Designing a nanobody against a Deinococcus sigma-70 region 2 protein

The target is an RNA polymerase sigma-70 region 2 domain-containing protein from Deinococcus, or possibly one domain of it: MIPTAIPSPCEEALRGLAAGQDDLRRCIETLTPMLFALAHRLHLPEERREAAVGDALSDIRQHCGQWPRTQLPAQVWVLAVARRRFLSSSAA

The starting nanobody is: QLQLVESGGGLVQAGGSLRLSCTASGSLYSGGWFRQGPGKEREFVAYIDWRRWITYYADSVKGRFTISRDNAKNTLYLQMNSLKSEDTAVYYCAAYLSPYSPTIVWGKGTRVTVSS

In silico complex, binder last:
């Protein structure tokens, strides 16, 4: 069996947000690079990427308290939430 | 309420393939597969987002396993290729009922045994 995973920086950031910790800057610094990488992979227009990443971070912050019950790895949950945000804005 | 029934497990030689199925009694938002090996905790295997066909895999199965779905049948699939003894586990289907859902519905599990 693969051993229980050591908490990743993404998992630590998500747990901090869910616990209401005030160090939002550390959480943003941890999550932001992966969100910009996703925006790039999805070919979001460059001029929209900052706003889209900001919206995704807001969604993550708003809903991260629900994440532990999903039992999904933090990275999977974060990317799924962000991808939904990025792709839903293209429908407008 | 919503029920999930897995099938397709069995005994297979290392290097072989199996296809697991998970049939839901109703509509899903998203779904996934987890597994629990002997004496181990349940671990994530694969996830699919219903609306956008987004897929994610555990590193240990990337390139070997493929999650997919058939919307007409409310069925999720896990195609498992190049099986290893480490893949021996009870495989569980999971269903998520909303986009951020704290509510998971679990299947009963189907046993996969990979012999060397």
């Amino acid at each position: 069996m693969i051993p229980t995973a050591i908490p990743s920086p993404c998992e630590e950031a998500l747990r901090g947000l869910a616990a209401g910790q005030d160090d939002l800057r550390r959480c943003i610094e941890t999550l932001t690079p992966m969100l910009f990488a996703l925006a790039h992979r999805l070919h979001l227009p460059e001029e929209r990427r900052e706003a889209a990443v900001g919206d995704a971070l807001s969604d993550i912050r708003q809903h991260c308290g629900q994440w532990p019950r999903t039992q999904l790895p933090a990275q999977v949950w974060v990317l799924a939430v962000a991808r939904r945000r990025f792709l839903s804005s293209s429908a407008a | 309420q919503l029920q999930l029934v897995e099938s397709g497990g069995g005994l297979v030689q290392a290097g072989g393939s199996l296809r697991l199925s998970c049939t839901a009694s109703g509509s899903l938002y998203s779904g996934g597969w987890f597994r629990q090996g002997p004496g181990k905790e349940r671990e994530f295997v694969a996830y699919i987002d219903w609306r956008r066909w987004i897929t994610y895999y555990a590193d240990s199965v990337k390139g070997r396993f493929t999650i997919s779905r058939d919307n007409a049948k409310n069925t999720l699939y896990l195609q498992m290729n190049s099986l290893k003894s480490e893949d021996t586990a009870v495989y569980y289907c999971a269903a998520y009922l909303s986009p951020y859902s704290p509510t998971i519905v679990w299947g009963k599990g189907t046993r996969v045994t990979v012999s060397s």

The site is mostly helical, with a loop at target Gln71 to Pro73. It offers a hydrophobic patch around target Leu72 and Val76, and positive charge at target Arg83 and Arg84. All structures and outcomes here are computed predictions, and real binding may differ.

Each round alters the template, the best design so far. Residues belong to the nanobody unless marked as the target's, and numbering is sequential along each chain.

What does p.Ile104Asn do in CDR3?

Result: The design ranks about the same, and the template stays. Ile104 rests against target Thr70 and Gln71, while polar Asn104 touches only the threonine, so the lost contact seems dispensable.

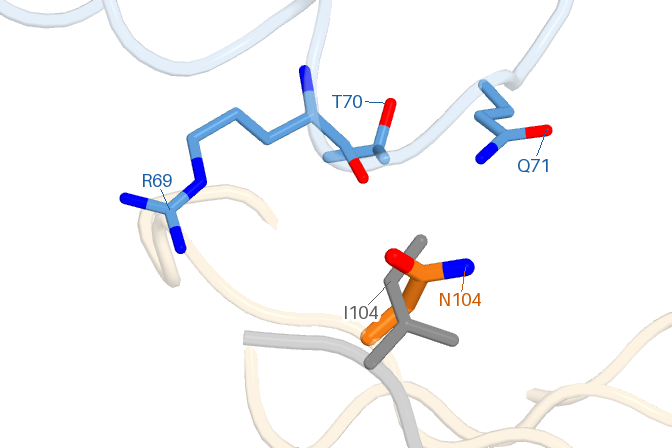
p.Ile104Asn, with the old side chain gray, the new one orange, and target Arg69, Thr70 and Gln71 blue. In every panel, a dashed line is a polar contact in that particular model; some don't hold up in repeat predictions, and the text doesn't count them.

How does p.Ser30Asp fare in CDR1?

Result: The modelled interface improves, and Asp30 enters the template. Serine has no steady partner, whereas aspartate forms a salt bridge with target Arg83, a likely source of the gain. Trp53 also picks up contacts with target Arg41 and Leu42.

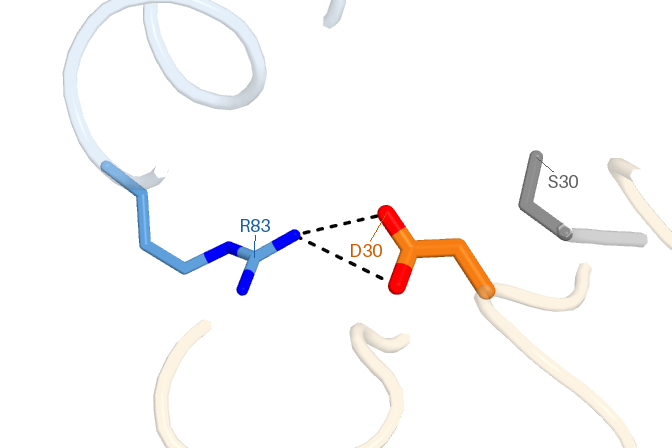
p.Ser30Asp beside target Arg83.

What follows from p.Pro99Leu/p.Tyr100Leu/p.Ile104Thr in CDR3?

Result: The ranking hardly moves, so none is kept. Position 99 trades target Arg84 for target Trp77 and Ala80. Leu100 retains the tyrosine's packing against target His63 and Val81 but not Arg84, and Thr104 only grazes the target. Gains and losses may cancel.

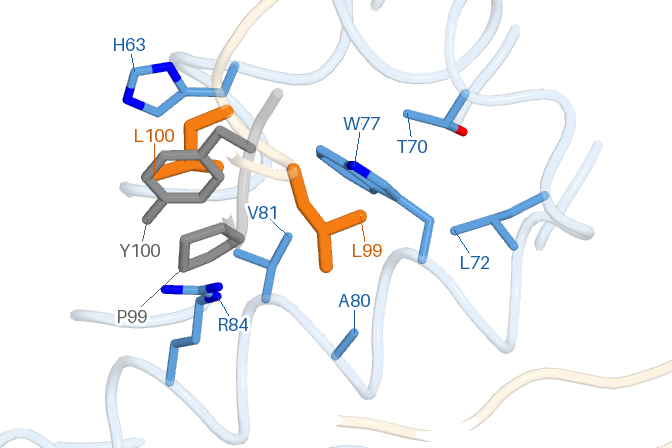
p.Pro99Leu/p.Tyr100Leu near target His63, Trp77, Ala80 and Val81.

What does p.Trp53Asp do in CDR2?

Result: It ranks level with the template and is set aside. Tryptophan's contacts with target Arg41, Leu42 and Leu87 give way to a salt bridge with target Arg83. However, Asp30 loses its own bridge to that arginine and positively charged Arg51 now lies close to it, perhaps offsetting any benefit.

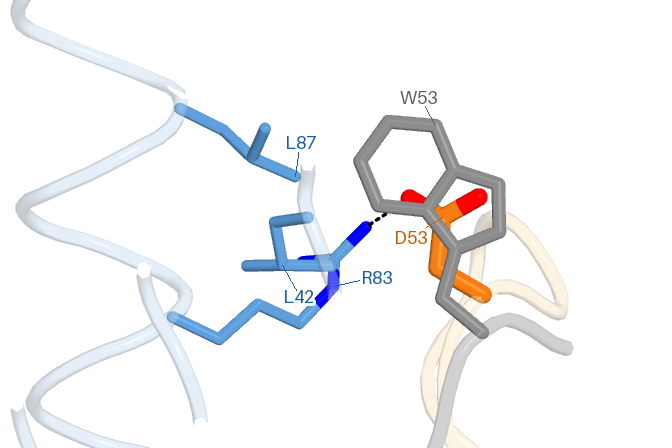
p.Trp53Asp with target Leu42, Arg83 and Leu87.

What about p.Tyr47Gly, at the start of CDR2?

Result: The design ranks far worse and is dropped. Tyr47 covers target Leu72 and Val76, and glycine probably leaves that hydrophobic patch bare. The variant cannot be placed reliably on the target.

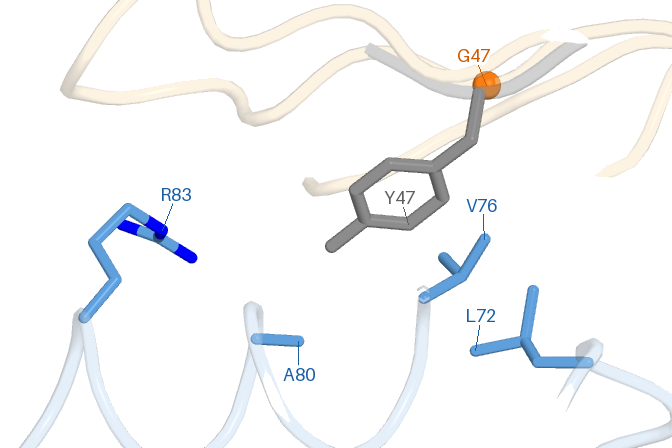
p.Tyr47Gly overlaid on the template's pose, near target Leu72 and Val76.

How does p.Ile54Leu fare in CDR2?

Result: The ranking holds steady, and Ile54 stays. Both side chains lie against target Leu38 and Arg83, consistent with their similar size and hydrophobicity.

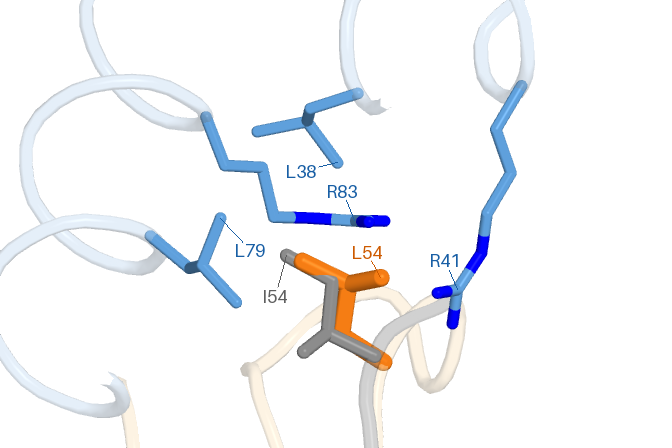
p.Ile54Leu near target Leu38 and Arg83.

What happens with p.Asp30Ser/p.Tyr47Asp/p.Tyr96His?

Result: The modelled interface deteriorates sharply, and the template stands. The substitutions remove the acid paired with target Arg83, the ring over target Leu72 and Val76, and the CDR3 tyrosine that hydrogen-bonds to the backbone of target Thr70. No dependable pose emerges, and the blame cannot be divided.

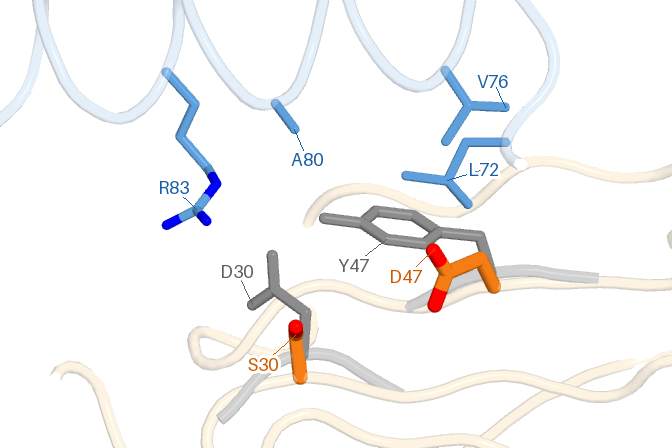
p.Asp30Ser/p.Tyr47Asp overlaid on the template's pose, near target Leu72, Val76 and Arg83.

What comes of p.Trp53Met/p.Tyr100Trp/p.Pro102Tyr?

Result: This set ranks far worse and is discarded. In the template, Trp53 meets target Leu42 and Leu87, Tyr100 meets target His63, Val81 and Arg84, and Pro102 meets target Arg69. Larger rings might crowd CDR3, but the variant's placement is too uncertain to tell.

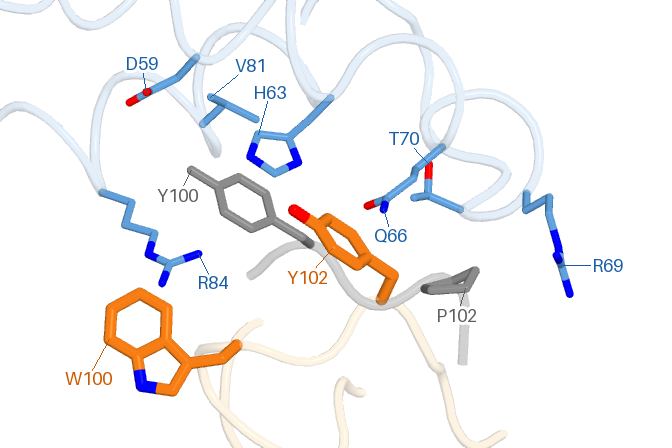
p.Tyr100Trp/p.Pro102Tyr overlaid on the template's pose, near target His63, Arg69 and Val81.

How does p.Tyr29Asp/p.Tyr100Lys/p.Pro102Glu compare?

Result: It ranks worse and is not kept. Asp29, replacing a tyrosine with little contact, joins Asp30 in salt bridges to target Arg84, and position 102 moves from target Arg69 to Gln66. But Lys100 retains only target His63, and Tyr96 loses its hydrogen bond to target Thr70. These losses may outweigh the new charge pairs.

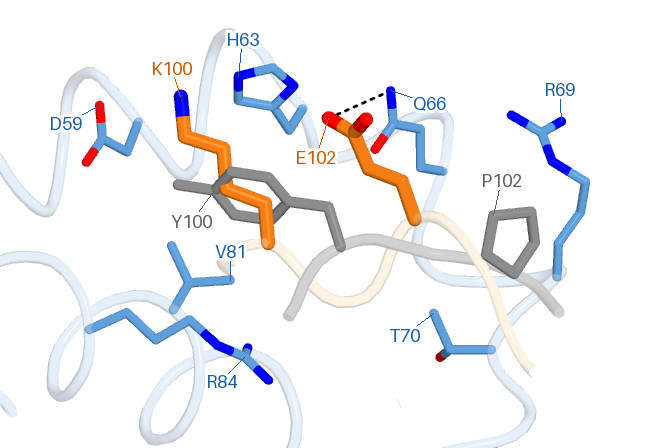
p.Tyr100Lys/p.Pro102Glu near target His63, Gln66, Arg69 and Val81.

What does p.Tyr100Trp do alone?

Result: The modelled interface deteriorates, so Tyr100 remains. Either ring touches target His63, Val81 and Arg84, and the contacts do not explain the difference.

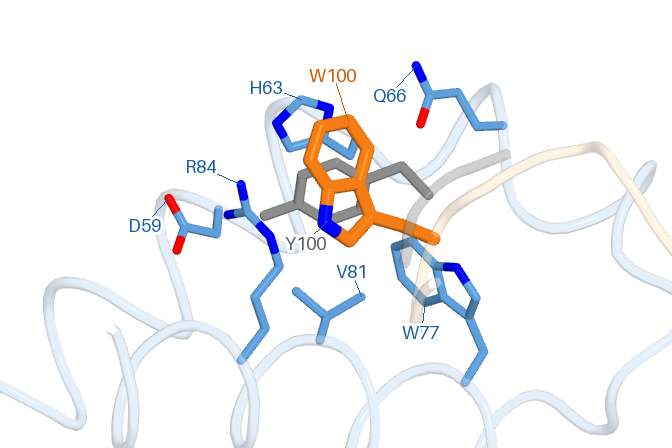
p.Tyr100Trp with target His63, Val81 and Arg84.

What is the effect of p.Tyr47Thr?

Result: Threonine ranks far worse and is rejected. It is probably too short to replace the ring against target Leu72 and Val76, although no reliable pose is available to confirm this.

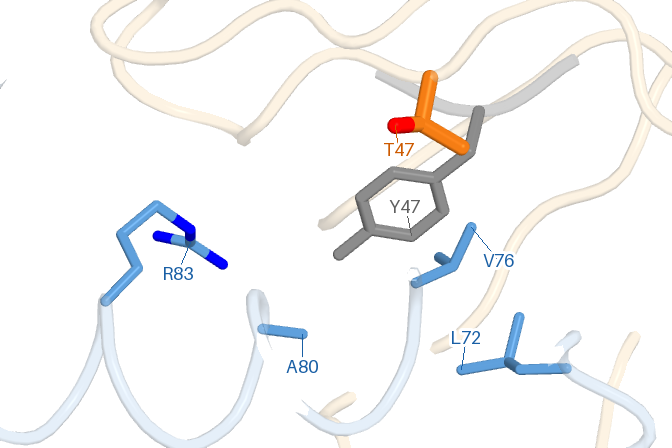
p.Tyr47Thr near target Leu72, Val76 and Ala80.

What happens with p.Arg51Asn/p.Trp53Asp/p.Pro102Glu?

Result: The design ranks better and becomes the template. Arg51 has no steady partner, and the incoming Asn51 and Asp53 only brush target Arg83, with the tryptophan's packing gone. Glu102 meets target Gln66 in place of Arg69. Nearby, Pro99 and Tyr100 gain backbone hydrogen bonds to target Arg84 and Trp77 respectively, and Ser101 reaches target Thr70. A more negative binder plausibly suits this arginine-rich site, but no single substitution can take the credit.

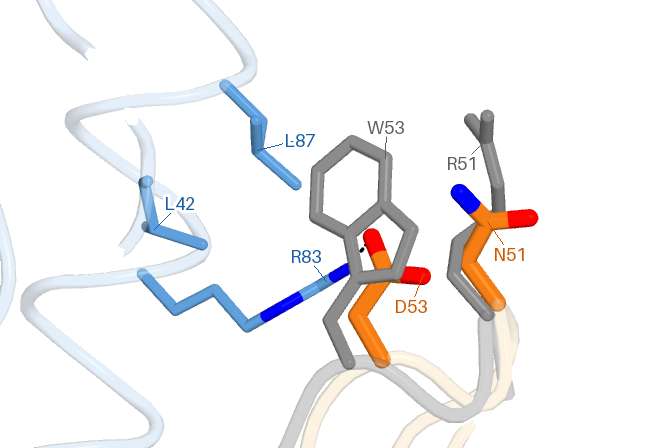
p.Arg51Asn/p.Trp53Asp near target Leu42, Arg83 and Leu87.

How does p.Tyr47Ile fare?

Result: It ranks worse, and Tyr47 stays. The tyrosine here spans target Leu72, Val76 and Ala80, while isoleucine reaches only the leucine. Hydrophobicity apparently needs the ring's reach as well.

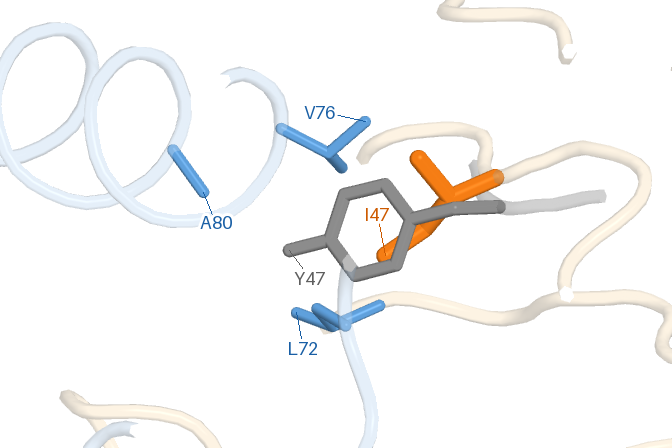
p.Tyr47Ile with target Leu72, Val76 and Ala80.

What follows from p.Asp53Ile/p.Pro99Leu/p.Tyr100Arg?

Result: The modelled interface deteriorates, leaving the template unchanged. Ile53 settles against target Leu42, and Leu99 exchanges target Arg84 for Trp77 and Ala80. Arg100 forms a salt bridge with target Asp59, but gives up the tyrosine's contacts with target Trp77 and Val81 and approaches target Arg85. Repulsion and lost packing may both contribute.

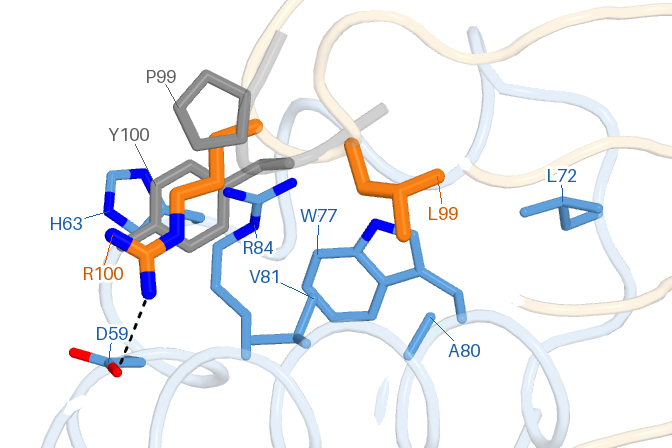
p.Pro99Leu/p.Tyr100Arg near target Asp59, His63, Trp77 and Val81.

What does p.Gly31Asn do in CDR1?

Result: The variant ranks better, and Asn31 is carried forward. Neither residue has a steady target contact, so the effect is presumably indirect, perhaps through a less flexible loop. Elsewhere, Ser98 gains a backbone hydrogen bond to target Arg84, and Phe44 loses touch with target Val76.

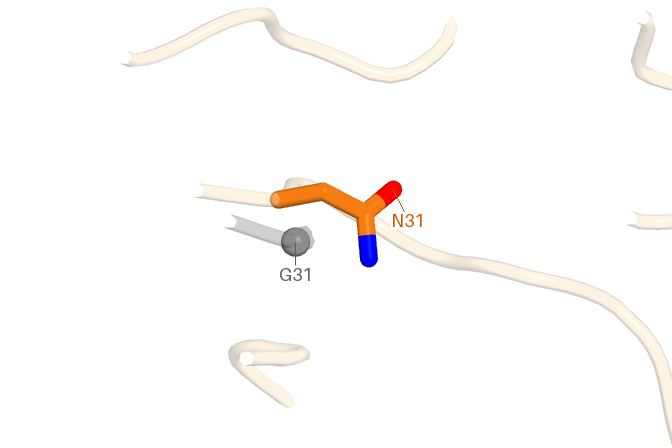
p.Gly31Asn, with no target residue near enough to draw.

What about p.Glu102Trp in CDR3?

Result: Tryptophan ranks worse, so Glu102 remains. Glutamate lies against target Gln66 and Arg69, whereas the large ring spreads over a surface including target Leu72, Trp77 and Val81. Tyr100 loses its contacts with target His63, Trp77 and Val81, suggesting that the added packing displaces a useful neighbour.

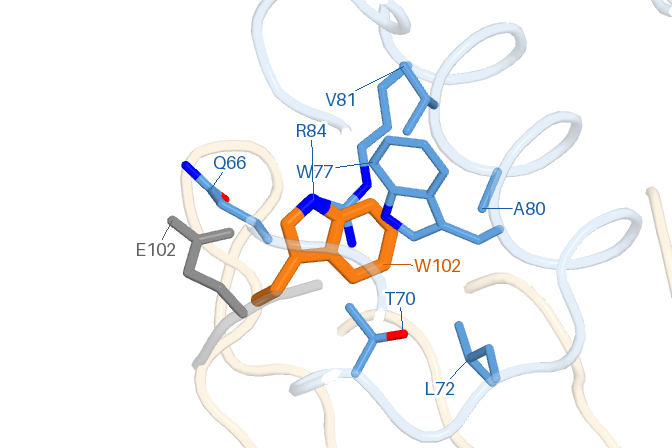
p.Glu102Trp with target Gln66, Leu72, Trp77 and Val81.

What is the effect of p.Tyr96Arg?

Result: The modelled interface deteriorates greatly, and Tyr96 is retained. The tyrosine packs against target Thr70 and Leu72 and hydrogen-bonds to the threonine's backbone. A flexible, positive side chain probably fits this spot poorly, though the variant yields no trustworthy pose.

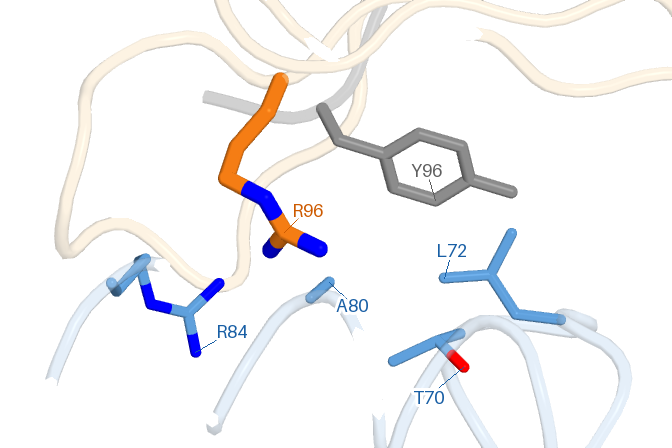
p.Tyr96Arg overlaid on the template's pose, near target Thr70 and Leu72.

How does p.Asn51Gly/p.Ile54Asp/p.Tyr100Asn compare?

Result: It ranks far worse and is dropped. Gly51 loses a glancing contact with target Arg83. Asp54 gives up target Leu79 and bridges to target Arg83, while Asp53 loses the bridge it has there in the template. Asn100 keeps target His63 but not Asp59, Trp77 or Val81. Packing seems to be sacrificed merely to relocate a charge pair.

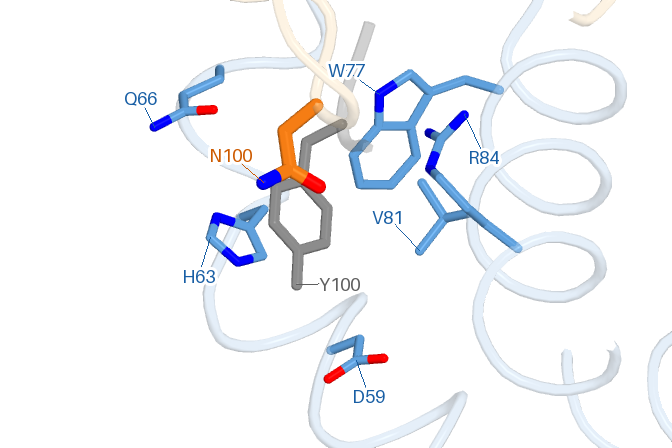
p.Tyr100Asn near target Asp59, His63, Trp77 and Val81.

The best design overall carries p.Ser30Asp/p.Gly31Asn/p.Arg51Asn/p.Trp53Asp/p.Pro102Glu, ranks far better than the start and has a confidently predicted interface: QLQLVESGGGLVQAGGSLRLSCTASGSLYDNGWFRQGPGKEREFVAYIDWNRDITYYADSVKGRFTISRDNAKNTLYLQMNSLKSEDTAVYYCAAYLSPYSETIVWGKGTRVTVSS

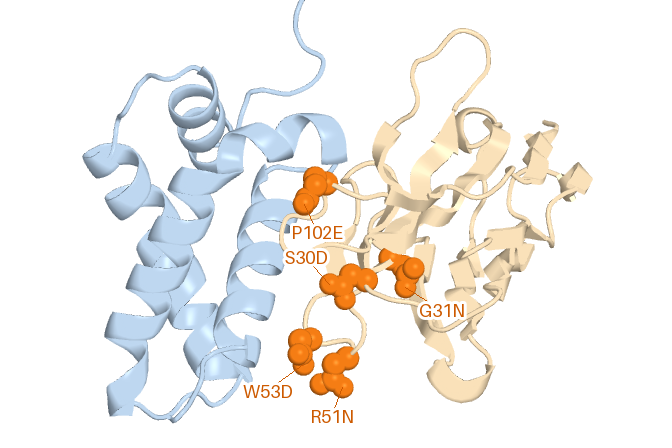
The final complex, with the target pale blue, the nanobody pale orange and side chains that differ from the start as orange spheres.

What does this target want from a binder?

The predictions favor a core of tyrosines: Tyr47 over target Leu72 and Val76, Tyr96 at target Thr70 and Leu72, and Tyr100 against target His63 and Val81. Around them they favor acids, with Asp30 pairing with target Arg84, Asp49 and Asp53 with target Arg83, and Glu102 lying by target Gln66 and Arg69. Asn31 appears to help indirectly, while position 54 accepts leucine and position 104 a polar residue.

They disfavor smaller side chains at 47, arginine at 96, and tryptophan at 100 or 102. Combinations placing a positive charge or asparagine at 100 also rank worse, and new salt bridges do not appear to make up for disturbing the tyrosines.